# Fitting a minibinder to a thioesterase surface

A surface that mixes oily and charged groups poses a chemical problem: burying the oily ones is favorable, but every polar group stripped of water needs a new partner. The site on this thioesterase from Ectothiorhodospiraceae is such a mixture, spread over a strand, a helix and the N-terminal loop.

Target sequence: MARVQLELPTRFRYYTDLQVRVADVNYARHMGNDAVLGFMGEARARFLMTAGIQESHNPDNSGVVITDSVIVYKAEVFFGDRVRVHLEGRDFNKYGCDLVYLMENRDNGKELARGKTGMVFFDYREKRIYRRRRHSKRCFPNITRLQPLPPVAHEVIT

Starting minibinder, 86 residues: MKQKIALILPAALPSLAEVARLVRRFVRENRIIPKSIRIRRTKGDDSVVFRLDENGDRFYPEDTEPPEFLFGLKDNGYLIVIIEEI

Backbone model:
């Protein structure tokens, strides 16, 4: 029987670091399912900002819509843990792409969770999905080049 | 090794039946044998537990009541589907 593995890319070119706060944990003192989703959402927002993309309210009425997401939970996350969220774009097509996430404990390298979110380009004025143009590839050049940046540069963003 | 998976769906889906079709397709495509499937809103404690028939196709709550249980589907939030694998 197959298990859901959520294949990871061979490398991640972007990461950002987050710390688990008391508000992120439940009575059992570990991070809840919702908070994991929140960490991935924070990482995505930071990543898009490095590419000059806001999810909505861009001056040209362009933006993105987050469609479906999958999270595979691997390990418990506790208050005070330092979490590194890796993010990579995959499966680009004319309407969007997938974003793939790897959450790991920054101190010991333990895999905490994997994720994938669907993302489509959207025209907020016309309220419709539009085809990705070569402009969209220009909007994501940093996806292919983020890895060459020193790790310190990512930490400065956070 | 037990696996827990969240499938997050946009609140724009029009009905529980459509949510159930998407979840069934996901489970089938990934060859999951679910122990339990729970659906709730991103900021709620409400949940629905689906049961599967002997063929693994009927995990939707045809006998789950009421449809009003998922009124949060009309909100602009997200649905969280938690699947625990055997």
């Amino acid at each position: 029987m197959a298990r859901v593995q959520l294949e990871l890319p061979t490398r991640f070119r972007y990461y950002t670091d987050l710390q688990v706060r008391v508000a992120d944990v439940n009575y059992a003192r570990h991070m809840g399912n919702d908070a994991v989703l929140g960490f991935m959402g924070e990482a995505r927002a930071r990543f898009l900002m490095t590419a000059g993309i806001q999810e909505s309210h861009n001056p040209d009425n362009s933006g993105v819509v987050i469609t479906d997401s999958v999270i595979v939970y691997k390990a418990e996350v506790f208050f005070g843990d330092r979490v590194r969220v890796h993010l990579e774009g995959r499966d680009f097509n004319k309407y969007g792409c997938d974003l793939v996430y790897l959450m790991e404990n920054r101190d010991n390298g333990k895999e905490l969770a994997r994720g994938k979110t669907g993302m489509v380009f959207f025209d907020y004025r016309e309220k419709r999905i539009y085809r990705r143009r070569r402009h969209s590839k220009r909007c994501f050049p940093n996806i292919t080049r983020l890895q060459p940046l020193p790790p310190v540069a990512h930490e400065v963003i956070t | 090794m037990k696996q827990k998976i969240a499938l997050i769906l946009p609140a724009a889906l029009p009905s529980l039946a459509e949510v159930a079709r998407l979840v069934r397709r996901f489970v089938r495509e990934n060859r999951i044998i679910p122990k339990s499937i729970r659906i709730r809103r991103t900021k709620g404690d409400d949940s629905v537990v689906f049961r599967l028939d002997e063929n693994g196709d009927r995990f939707y709550p045809e006998d789950t009541e009421p449809p009003e249980f998922l009124f949060g589907l009309k909100d602009n939030g997200y649905l969280i589907v938690i699947i625990e694998e055997i």

All structures and outcomes here come from computational predictions of the interface, not from measurements. Each variant is built from and compared with the reference, the best design so far, and its replacements carry forward only if it becomes the new reference.

## The binder's first strand and the target's D68

Modeling suggests that, upon K4->F and I5->L, the binder loses affinity for the target. Both replacements lie in its first strand, one exchanging a charge for an aromatic ring and the other shifting a branch point. Neither this variant nor the starting design is placed reliably on the target, so contacts cannot explain the loss.

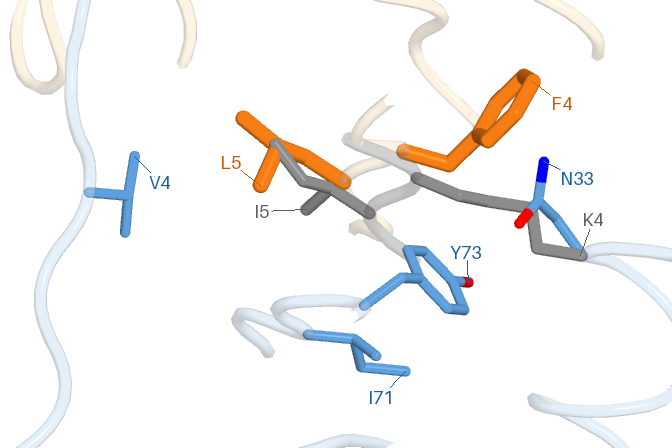
K4->F and I5->L near target V4, N33, I71 and Y73, with the old binder laid onto the new pose; old side chains are gray, new ones orange and target residues blue. In every panel, a dashed line is a polar contact in that particular model; the text follows the consensus of the predictions, so the two can differ.

For the variant with L22->K and F71->M, the interface is predicted to bind better. The binder now has a well-defined position, in which K22, on its first helix, forms a salt bridge with target D68, something leucine cannot do. Binder M71, on the second helix, makes no consistent contact. The charge pair is the likelier cause, and both replacements enter the reference.

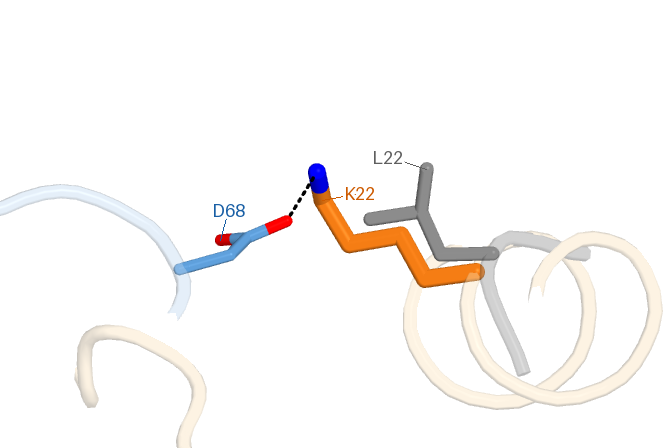
L22->K beside target D68.

The complex formed by the target and the binder bearing K22->A is likely looser, by prediction, than with the reference. Alanine cannot form the salt bridge to target D68, and the binder's placement becomes uncertain again. Since binder M71 is still present, this supports lysine as a source of the earlier gain.

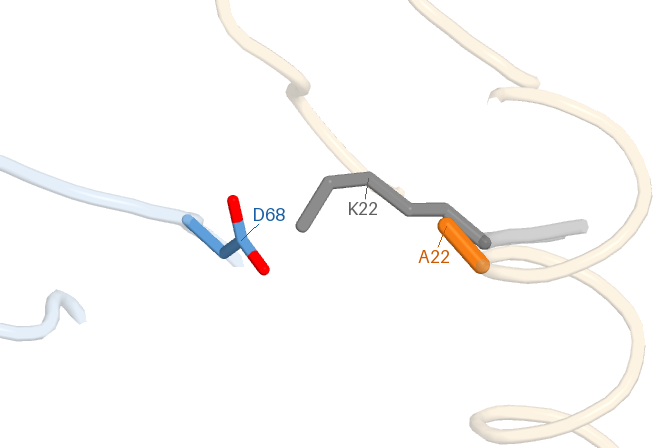
K22->A beside target D68.

The bottom line on P14->Y is improved predicted binding. The proline, in a binder loop, has no lasting contact, whereas tyrosine lies against target D68 and hydrogen-bonds to it, a good match for a ring bearing a hydroxyl. Binder L7, F26 and E85 also gain contact with target V70, V4 and M1, respectively, suggesting that the whole interface settles. Y14 joins the reference.

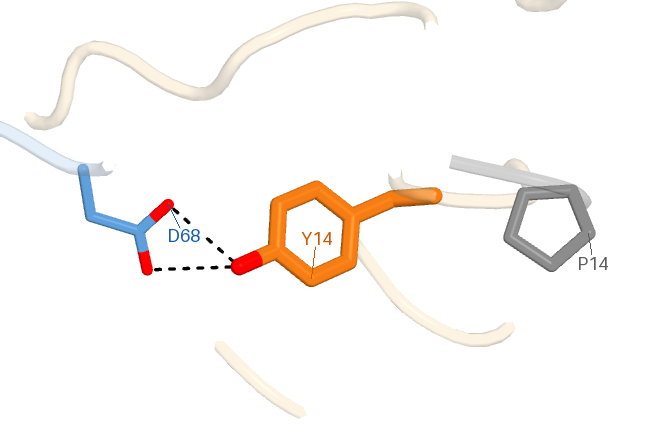
P14->Y beside target D68, with the old binder laid onto the new pose.

## The paired strands and nearby loops

Introducing I5->V and L9->M into the binder keeps its predicted affinity about the same. Within the first strand, valine still rests against target V4, while methionine only grazes target D68, which leucine contacts more fully. These modest hydrophobic exchanges appear tolerated, but the reference stays as it is.

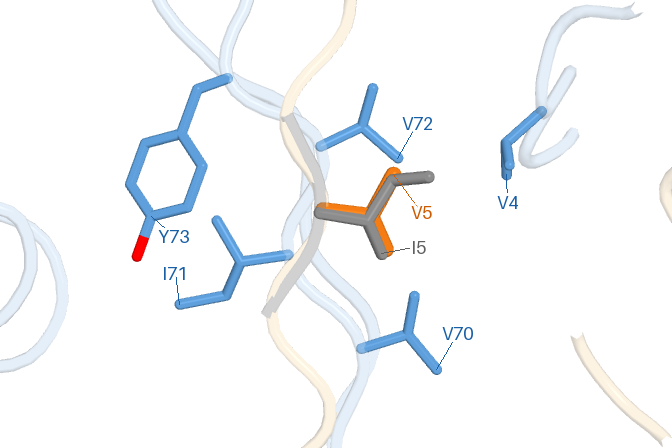
I5->V with target V4 and V70 through Y73.

At a glance, D75->E seems neutral for modeled binding. Neither acid engages the target from this binder loop, so the extra methylene has little to act on. Binder E85 loses its contact with target M1 at no evident cost, and D75 stays.

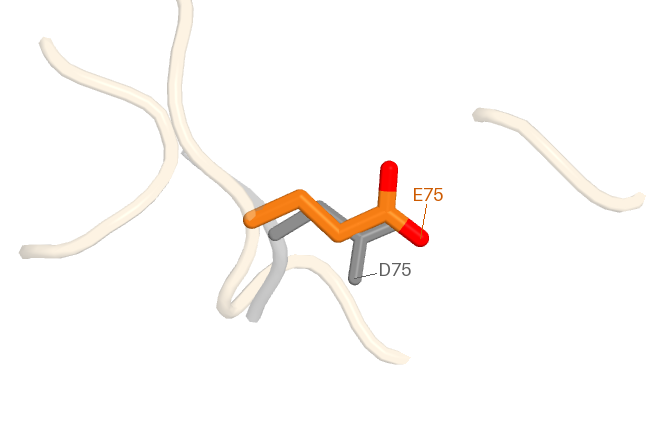
D75->E, with no target residue close enough to be drawn.

Modeling suggests that, upon L7->E and Y14->W, the binder loses a great deal of affinity. In the reference, binder L7 lies against target V70 and binder Y14 hydrogen-bonds to target D68; the variant has no dependable binding geometry. A carboxylate is a poor neighbor for valine, and tryptophan is bulkier than tyrosine and lacks its hydroxyl. Either replacement could be responsible.

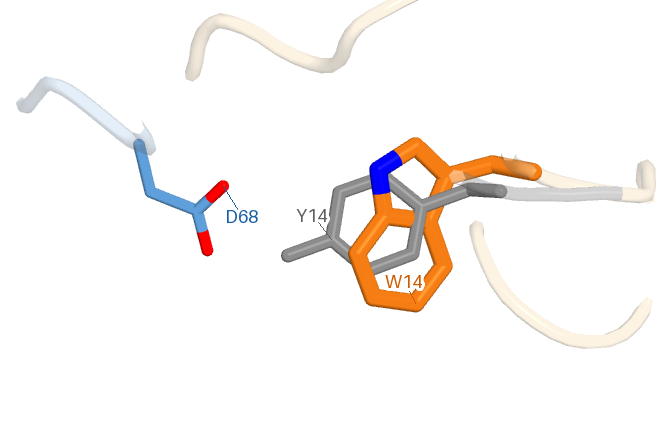
Y14->W beside target D68, with the variant laid onto the earlier design's pose.

For the variant with K4->N and L9->F, predicted binding is essentially no different. Asparagine gives up lysine's hydrogen bond to target N33 but keeps the packing and backbone hydrogen bond with target Y73. Phenylalanine, like leucine, sits against target D68. Nearby, binder A6 takes over from I8 in touching target I71. Preserved backbone pairing may explain the tolerance, and neither replacement is kept.

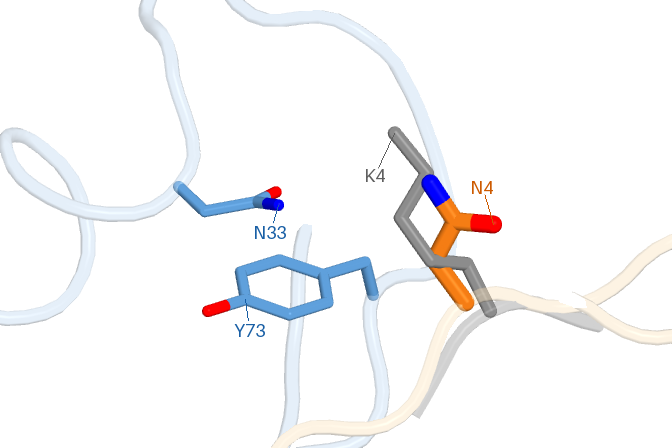
K4->N with target N33 and Y73.

The modeled complex with the binder bearing I8->V and L9->Y is likely tighter than with the reference. Valine retains the packing and backbone hydrogen bond with target S69 but loses isoleucine's contacts with target L37 and I71. Tyrosine takes leucine's place against target D68, and its polar tip may suit that acid better. The contacts do not clearly explain the gain, and both replacements carry forward.

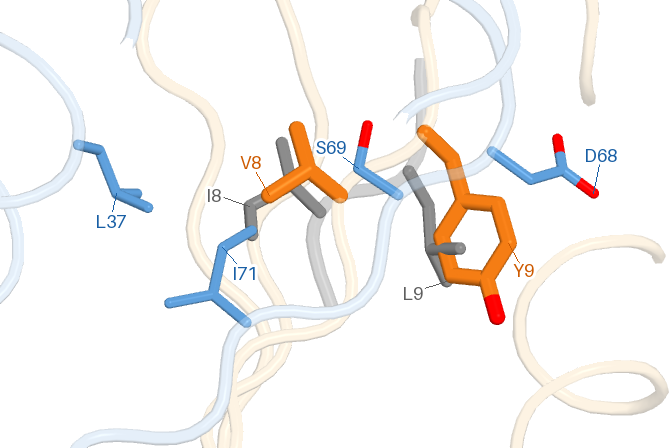
I8->V and L9->Y with target L37, D68, S69 and I71.

## The target's N-terminal loop and helix

For L7->F with N30->F, the bottom line is much poorer predicted binding. Binder position 7 still meets target V70, and position 30, on the first helix, still meets target V4. However, the binder shifts: its Y14 loses hold of target D68, and its Q3 leaves target V72. One or both rings probably take up more room than the original arrangement allows.

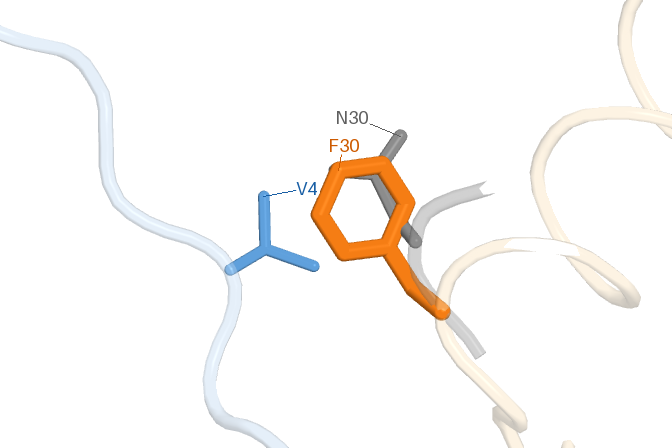
N30->F beside target V4.

Introducing Y78->E and E85->D leaves the binder's computed affinity about where it is. In the reference, these fourth-strand residues only brush target I66 and R3, respectively, and their replacements make no regular contact. Binder V8 gains contact with target L37, without evident benefit. There seems to be little to lose at these positions, and the reference is unchanged.

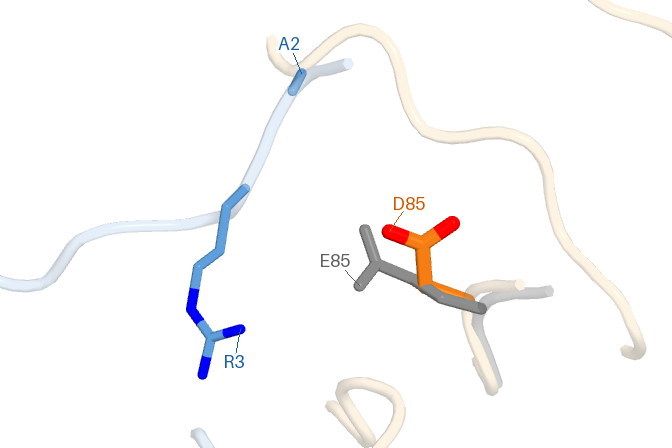
E85->D near target A2 and R3.

On a quick reading, I82->S seems to hurt predicted binding. Isoleucine, also in the fourth strand, presses against N33 on the target's helix, which the smaller serine hardly reaches. Binder K4 also loses its hydrogen bond and packing with N33. This single replacement suggests that nonpolar bulk can support a neighboring polar contact.

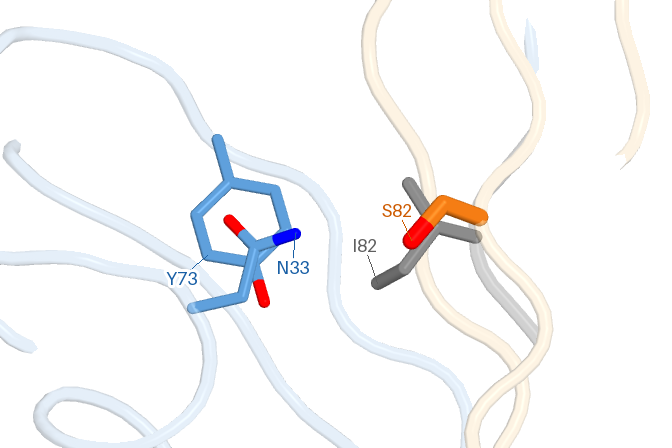
I82->S with target N33 and Y73.

Modeling suggests that Q3->S together with A6->F costs the binder much of its affinity. Glutamine hydrogen-bonds to the backbone of target V4 and lies against V72, while serine merely skims target V72 and Y73. Phenylalanine keeps the backbone bond to target I71 and adds contacts with N33 and L37, but the binder moves, and its K4 and I82 stop packing against N33. The ring may crowd them out, though the lost glutamine could matter as much.

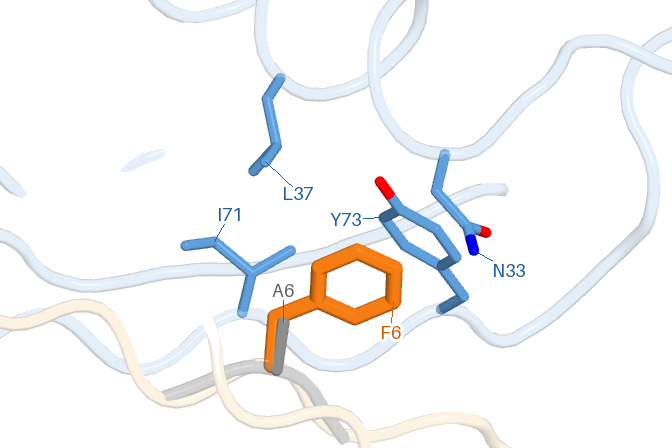
A6->F among target N33, L37, I71 and Y73.

## The rim of the interface and the strand it surrounds

For the variant with E54->K, E85->D and I86->E, the interface is predicted to bind better. Binder loop positions 54 and 86 make no sustained contact before or after, and position 85 loses a faint touch on target R3. Binder V8 gains target L37, but that also happens in variants that do not improve. The contacts leave the gain unexplained, although longer-range electrostatics might contribute. All three replacements enter the reference.

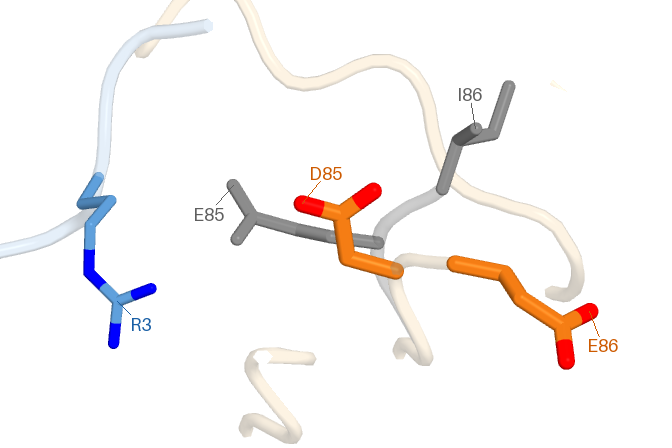
E85->D and I86->E near target R3.

The complex with the binder bearing M1->W, R31->H and R40->I is likely far looser in the model than with the reference. Binder position 1 keeps its backbone hydrogen bond to target R3, and H31 meets target A2 more fully than arginine does. On the second strand, however, isoleucine removes R40's salt bridge to target D34. Binder K4 also loses its hydrogen bond to target N33, and binder I82 and V8 their packing against N33 and L37. A weakened grip on the target's helix is a plausible cause, though R40->I is not tested alone.

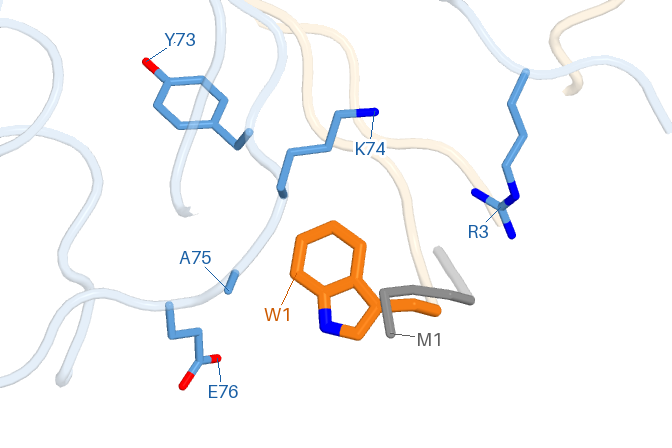
M1->W with target R3 and Y73 through E76.

The bottom line on K22->P with Y78->E is far poorer predicted binding. In this reference, binder K22 only just reaches target D68, and proline loses that touch, while E78 gains a glancing contact with target L37. Such small changes hardly explain the loss. Because Y78->E is tolerated in an earlier variant, suspicion falls on proline, which lacks a backbone NH and may disrupt the first helix.

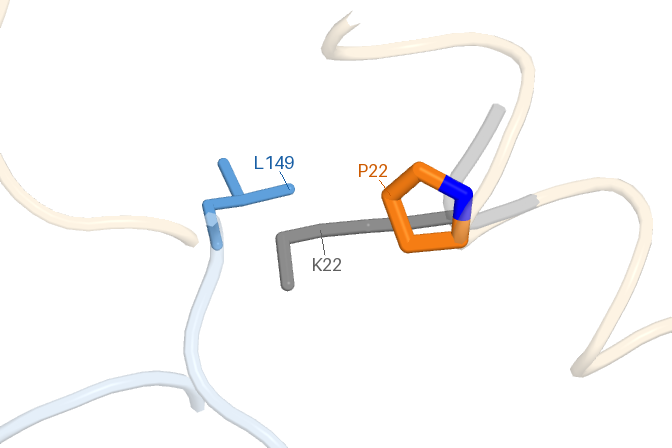
K22->P near target L149, with the old binder laid onto the new pose.

Introducing A6->G, R31->E and V49->D lowers the binder's predicted affinity. Glycine keeps the backbone bond to target I71 but has no methyl to set against target Y73. In the binder's loops, position 31 loses a marginal contact with target A2, and position 49 stays uninvolved. Lost packing and a more flexible strand are plausible causes, though the added negative charges may contribute.

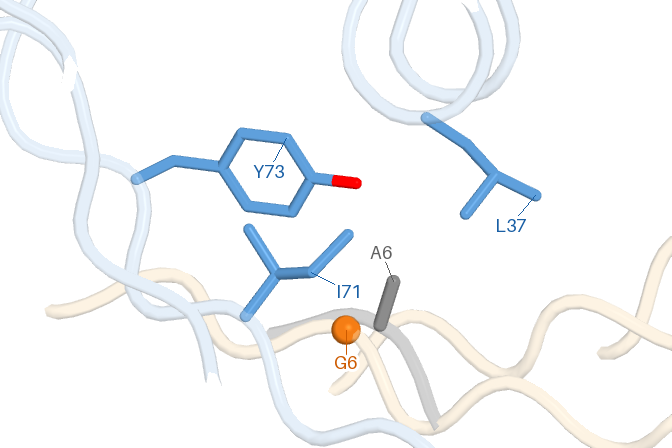
A6->G with target L37, I71 and Y73.

At a glance, combining Q3->E, A6->G and R21->E seems to hurt modeled binding severely. Binder E3 gains a salt bridge to target R3 but gives up glutamine's hydrogen bond to the target V4 backbone and its packing against V4 and V72. Glycine again loses target Y73, while binder position 21, on the first helix, has no stable contact either way. The new charge pair apparently cannot offset the other changes.

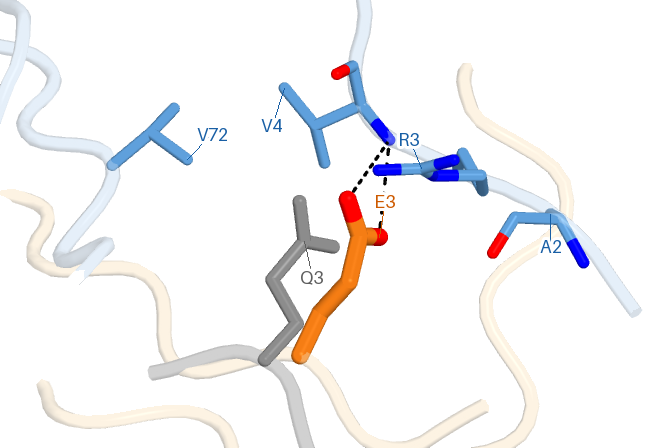
Q3->E with target A2, R3, V4 and V72.

## What the site asks of a binder

The best design overall carries I8->V, L9->Y, P14->Y, L22->K, E54->K, F71->M, E85->D and I86->E. It is predicted to bind far better than the starting design, through a confidently modeled interface.

Final sequence: MKQKIALVYPAALYSLAEVARKVRRFVRENRIIPKSIRIRRTKGDDSVVFRLDKNGDRFYPEDTEPPEFLMGLKDNGYLIVIIEDE

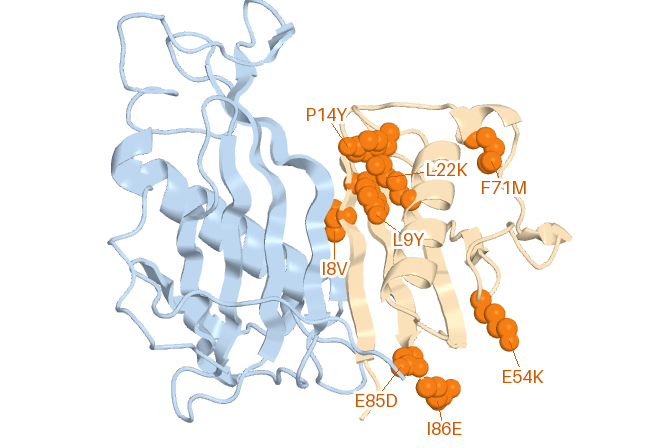
The whole final complex, with the target pale blue, the binder pale orange and side chains that differ from the start as orange spheres.

The predictions favor a binder strand that pairs with the target's, with backbone hydrogen bonds from binder positions 4, 6 and 8 to target Y73, I71 and S69. Along it they favor alanine at 6 and moderate aliphatic side chains at 5, 7 and 8. Glutamine at binder position 3 bonds to the backbone of target V4, a residue also surrounded by binder I5, F26, N30 and I32.

Near target D68, the models favor tyrosine at binder position 14, accompanied by tyrosine at 9 and lysine at 22, although that lysine's early salt bridge does not persist. At the target's helix, they favor a positive binder side chain at 40 for D34 and nonpolar bulk at 82 for N33, with binder I80 resting against L37.

The predictions argue directly against alanine at binder position 22 and serine at 82. With less certainty, since these replacements come in combinations, they also disfavor glycine or a large ring at 6, an acid or a ring at 7, tryptophan at 14, phenylalanine at 30, proline at 22, and the loss of Q3 or R40.